Client: A tyrosine on a loop stands out in this mostly helical site on the small ribosomal subunit protein bS20, from a Planctomycetota bacterium.

The target: MANSLQAKKRIRQNEKSRLRNKGAKSEIKTLTKKFHSMVESQDKAGAESAFQELSSCLDKAAKNNLYHRNNIARQKSTIAGLLAGLNG

The starting nanobody: QVQLQESGGGLVQAGGSLRLSCAASGNISSIKSMGWYRQAPGKERELVAGIFSYGITSYADSVKGRFTISRDNAKNTVYLQMNSLKPEDTAVYYCAVADDLLLPFPEFVDYWGQGTQVTVSS

The predicted pose of the binder on its target:
């Protein structure tokens, strides 16, 4: 009885985490494409705004262990470099 | 339909150098970013180096200053020059191609190479 109730709680908690992680991965993909599109069109203000949104999303992903910290660090380095190139 | 062919792996003593190549063929107009992952036995694949739009490059902290990624657009080939090799660099190295800037995220890698073994002996 007790094991069955604990198993049901674990299933419910695992499903909540799965849905949150799927949403976070989709958001990273969407925001990355948005940022890159702004850089390609040389929309400096749009790129700066998208950079802030994407950086926040990446920081949350790192805190939630969604991706390895090295993968997040590489993406942050890439987008910072692209934004710096646009400003130069 | 993109095919990736890695070459250049092998056995080398610590402190030595190797140069990996990855040639892309097929529908190469879809290639947006290219780079290298590596996987040591019992470990997850990790991003080592990437080359992106406008020639922007990025590297894992563990290889900065030792590895250099470059691209020859005429040959659709990306290279990884690996200098000052250490035993911890021992892994299978995989060429990877991804849409947009998504290379750092493995589930968004569109094409993987077959892998080339790099072994660094002490």

Consultant: That is the target's Y67. All structures and binding outcomes here are computed, not measured. Numbering is sequential along each chain. Edited positions are the binder's, and the residues they touch are the target's. The best design so far is the template.

Client: Y54 in CDR2 rests on L82, while P104 in CDR3 lies against N71, R74 and Q75. Briefly: Y54R/P104Y and binding?

Consultant: The pair improves predicted binding and becomes the template. R54 keeps L82 and hydrogen-bonds to the G85 backbone. Y104 adds hydrogen bonds to T78 and the R74 backbone. Either edit could help by adding polar anchors.

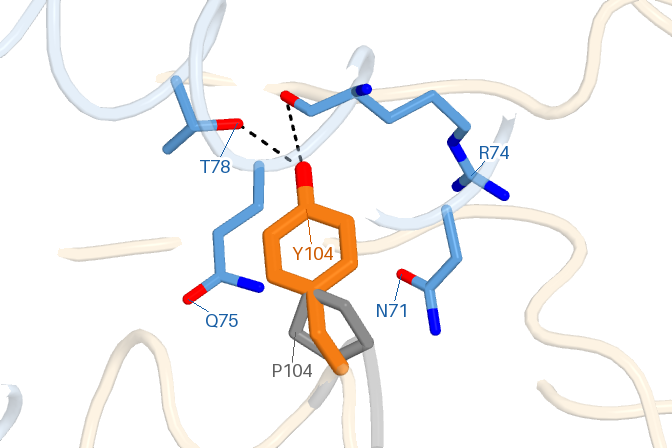
P104Y beside the target's N71, R74, Q75 and T78, with the old side chain gray, the new orange and target residues blue. Dashes in these pictures mark polar contacts in a single prediction; the text follows the consensus of the predictions, so the two can differ.

Client: Y59 in CDR2 bonds to R74 through its backbone, and D100 in CDR3 touches H36. How does Y59Q/D100Y fare?

Consultant: Worse, by prediction. Y100 reaches L82 as well as H36, but Q59 only grazes R74. The lost bond may outweigh the added packing.

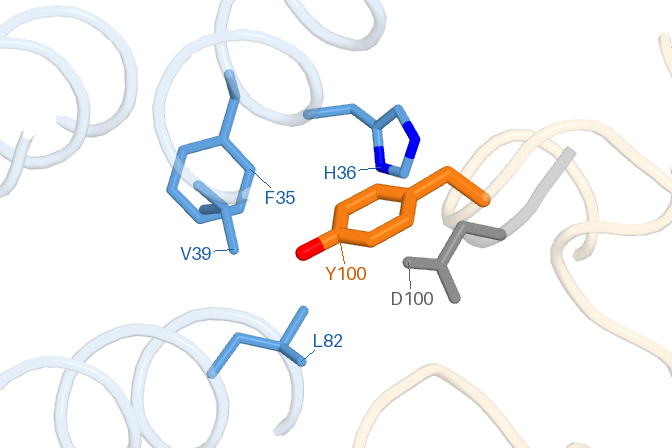
D100Y with the target's F35, H36, V39 and L82.

Client: F105 in CDR3 nestles against I28, L58, Y67 and Q75. Tell me whether D100V/F105W leaves binding better or worse.

Consultant: Worse, as modelled. V100 still meets H36. W105 hydrogen-bonds to Q75 but trades I28 and L58 for N71 and I72, so its larger ring may fit less well.

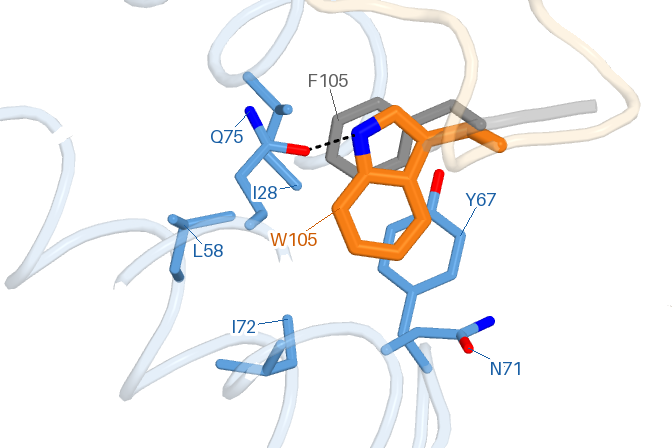
F105W with the target's I28, L58, Y67, N71, I72 and Q75.

Client: Starting from those same contacts at Y59 and F105, does Y59L/F105I improve recognition?

Consultant: No, predicted recognition worsens greatly. L59 loses the R74 bond, and I105 keeps only I28 and Y67. A small branched side chain probably covers less of this patch than a ring.

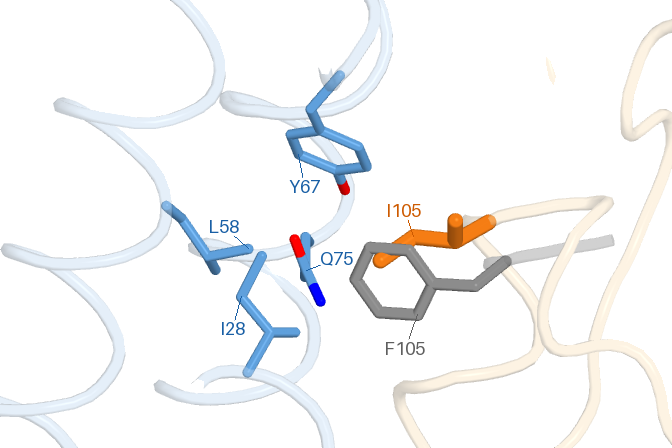
F105I with the target's I28, L58, Y67 and Q75.

Client: I56 in CDR2 covers T78, G81 and L82, and F108 in CDR3 lies on K25 and K29. How does I56F/F108L compare in affinity?

Consultant: Its predicted affinity falls far short. F56 loses T78 and L108 loses K25, suggesting that shape matters beyond hydrophobicity.

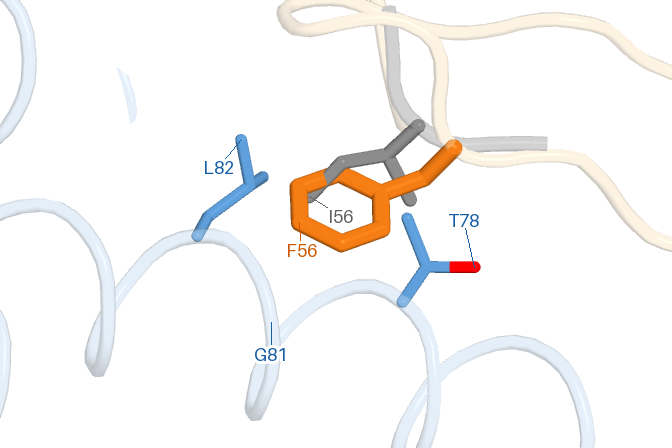
I56F with the target's T78, G81 and L82.

Client: With I56 on that patch and D100 on H36, what about I56P/D100E and binding?

Consultant: The pair badly impairs modelled binding. E100 stays on H36, but P56 scarcely reaches L82. Leaving that helical surface uncovered is a plausible cost.

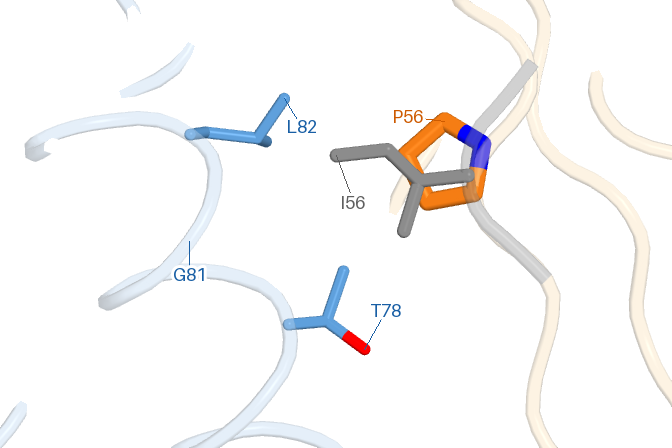
I56P with the target's T78, G81 and L82.

Client: F105 still sits by Y67 and Q75, and F108 by the two lysines. How does F105Y/F108Y fare?

Consultant: Better, by prediction, making it the template. Y105 hydrogen-bonds to Q75, and Y108 to the K25 backbone. Tyrosine seems to suit these partly polar surroundings by keeping the ring and adding a hydroxyl.

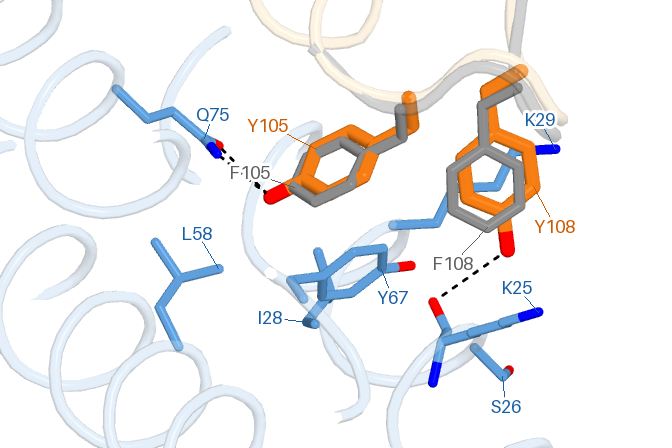
F105Y and F108Y with the target's K25, I28, K29, Y67 and Q75.

Client: R54 now only brushes the target, while Y104 bonds to R74 and T78. Does R54L/Y104H leave binding better or worse?

Consultant: Worse, as computed. L54 settles on L82 and G85. H104 keeps the T78 hydrogen bond but loses its packing there and the R74 backbone bond, perhaps through shorter reach.

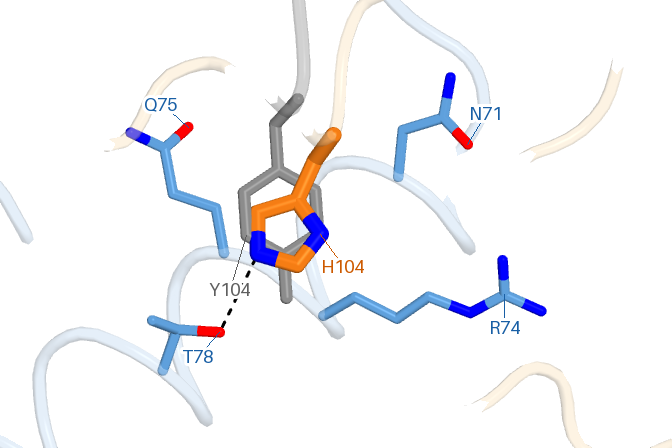
Y104H with the target's N71, R74, Q75 and T78.

Client: K32 in CDR1 grazes E40, and Y105 touches I28, Y67 and Q75. Does K32N/Y105M improve recognition?

Consultant: No, predicted recognition worsens. N32 finds no steady partner. M105 picks up K25 but gives up Q75, possibly because it lacks tyrosine's ring and hydroxyl.

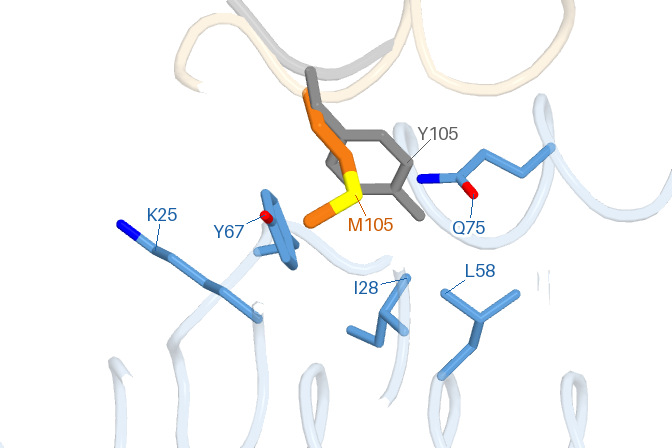
Y105M with the target's K25, I28, Y67 and Q75.

Client: Y105 hydrogen-bonds to Q75, and E107 in CDR3 to Y67. How does Y105F/E107D compare in affinity?

Consultant: It falls well below the template in predicted affinity. Both residues still touch the target, but both hydrogen bonds vanish. F105 has no hydroxyl, and D107 may be too short.

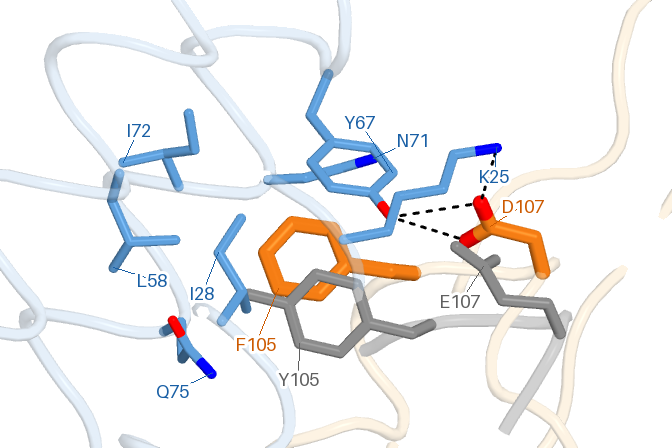
Y105F and E107D with the target's K25, Y67, N71, I72 and Q75.

Client: L102 in CDR3 leans on K29 and T32, and Y104 spans R74, Q75 and T78. Briefly: L102V/Y104R and binding?

Consultant: Predicted binding suffers severely, and the model cannot place the binder reliably. Arginine beside R74 might be repelled, and valine might underfill its spot, but there are no dependable contacts to check.

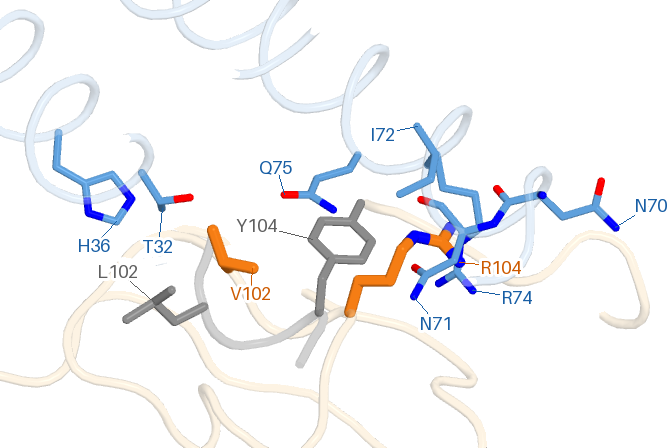
L102V/Y104R laid onto the earlier design's pose, with the target's T32, H36, N71, R74 and Q75.

Client: In CDR1, the binder's I28 has no steady contact and K32 just reaches E40. How does I28T/K32I fare?

Consultant: Better, as modelled, and it becomes the template. T28 stays clear of the target, while I32 rests on H36, which the binder's S53 now hydrogen-bonds. Nonpolar packing on the histidine ring may help, though neither edit is isolated.

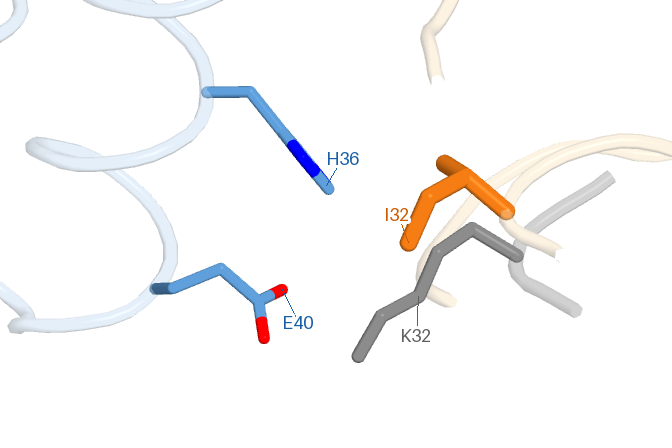
K32I with the target's H36 and E40.

Client: T57 in CDR2 has no lasting contact. Y105 now lies on Y67, N71, I72 and Q75, without its hydrogen bond. Does T57I/Y105F leave binding better or worse?

Consultant: Much worse, by prediction. I57 gains no partner, F105 shifts toward the target's I28 and L58, and the binder's I32 and S53 leave H36. That rearrangement may be the cost.

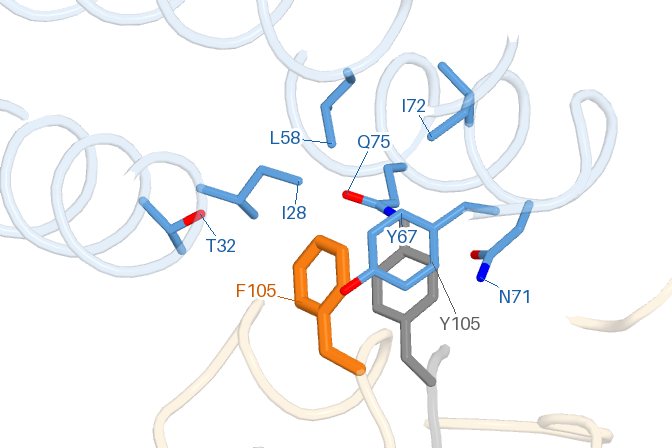
Y105F with the target's I28, L58, Y67, N71, I72 and Q75.

Client: S58 in CDR2 hydrogen-bonds to R74, and Y105 sits as before. Does S58D/Y105F improve recognition?

Consultant: No, predicted recognition is about unchanged, so the template stays. D58 forms a salt bridge with R74, and F105 keeps the tyrosine's contacts. Losing the hydroxyl is apparently tolerable in this pairing.

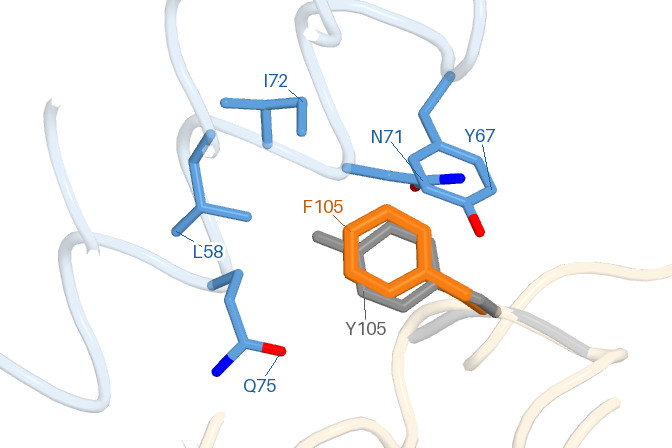
Y105F with the target's Y67, N71, I72 and Q75.

Client: S58 holds R74, and D100 now forms a salt bridge with K29. How does S58D/D100N compare in affinity?

Consultant: It closely matches the template's predicted affinity, without replacing it. D58 pairs with R74, while N100 loses steady contact. The gained and lost charge pairs may cancel.

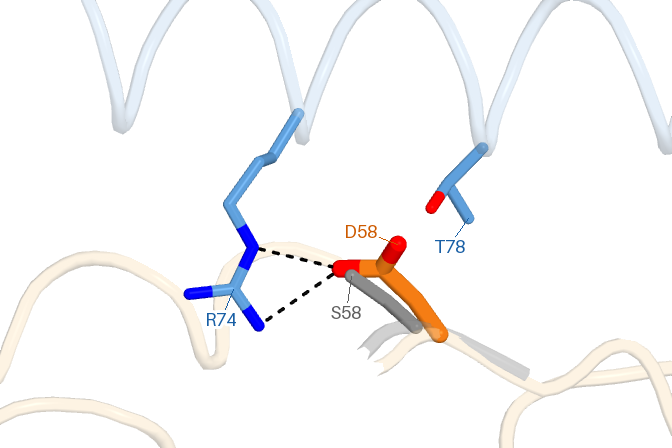
S58D with the target's R74 and T78.

Client: M34 in CDR1 has no steady contact, and Y105 remains by Y67 and Q75. What about M34V/Y105F and binding?

Consultant: The pair sharply impairs computed binding. V34 stays off the target, F105 again drifts toward I28 and L58, and the binder's S53 releases H36. Valine could alter the loops' support from within, but the contacts cannot settle that.

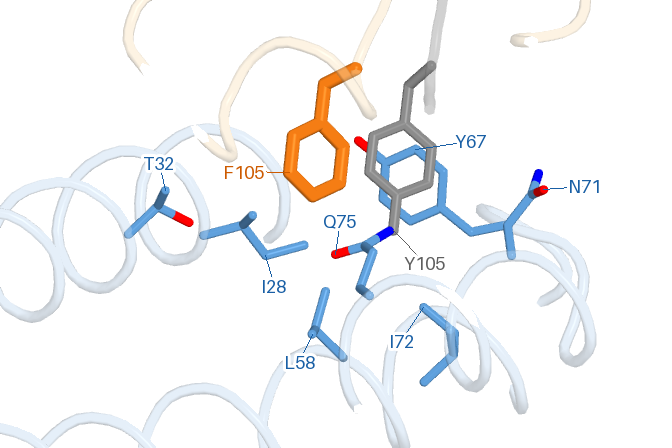
Y105F with the target's I28, L58, Y67, N71, I72 and Q75.

Client: With M34 off the interface and S58 bonded to R74, how does M34V/S58D fare?

Consultant: Worse, by prediction. D58 makes its salt bridge and V34 again has no partner, while the binder's S53 loses H36. Since the other S58D candidates hold level, suspicion falls on M34V.

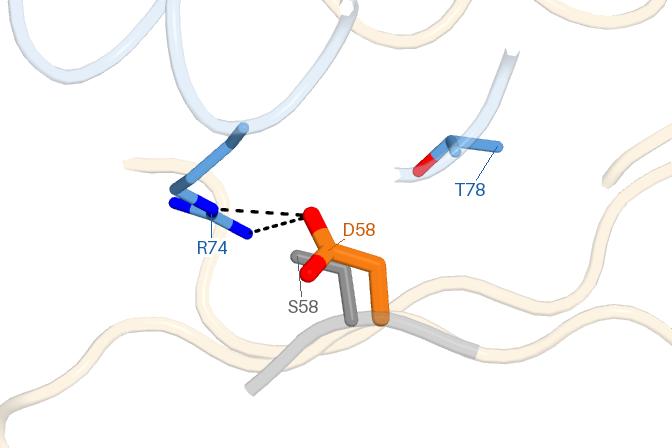
S58D with the target's R74 and T78.

Client: Which design is best overall?

Consultant: The one carrying I28T/K32I/Y54R/P104Y/F105Y/F108Y. It is predicted to bind far better than the start, with a confidently modelled interface.

Its sequence: QVQLQESGGGLVQAGGSLRLSCAASGNTSSIISMGWYRQAPGKERELVAGIFSRGITSYADSVKGRFTISRDNAKNTVYLQMNSLKPEDTAVYYCAVADDLLLYYPEYVDYWGQGTQVTVSS

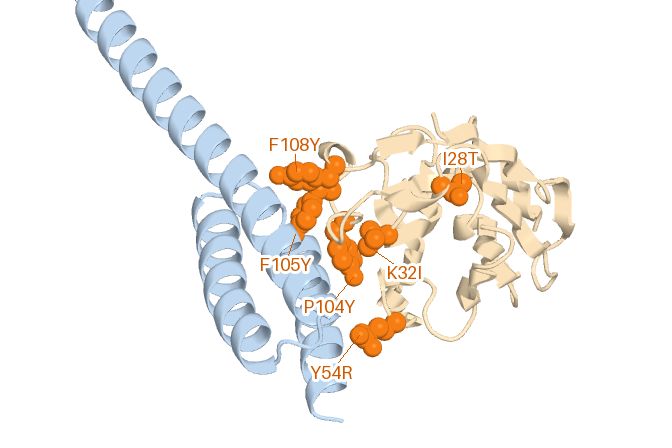
The final complex, with the target pale blue, the binder pale orange and side chains that differ from the start as orange spheres.

Client: What does this target want from a binder?

Consultant: The predictions favor a CDR3 that combines rings with hydrogen bonding: Y104 along the target's R74, Q75 and T78, Y105 against Y67 and Q75, and Y108 by K25 and K29. The binder's L101 and L102 supply nonpolar packing around T32. Its acidic D99, D100 and E107 meet the lysines, and E107 also bonds to Y67. Outside CDR3, they favor I56 over the target's T78, G81 and L82, with I32 and S53 at H36 and serine or aspartate at 58 facing R74.

They disfavor candidates that put proline or phenylalanine at 56, replace Y59 or Y104, put tryptophan or a nonaromatic residue at 105, shorten 102, 107 or 108, or swap M34 for valine. Phenylalanine at 105 is risky, though tolerated alongside S58D. Because every edit comes paired, these single-position preferences remain inferences.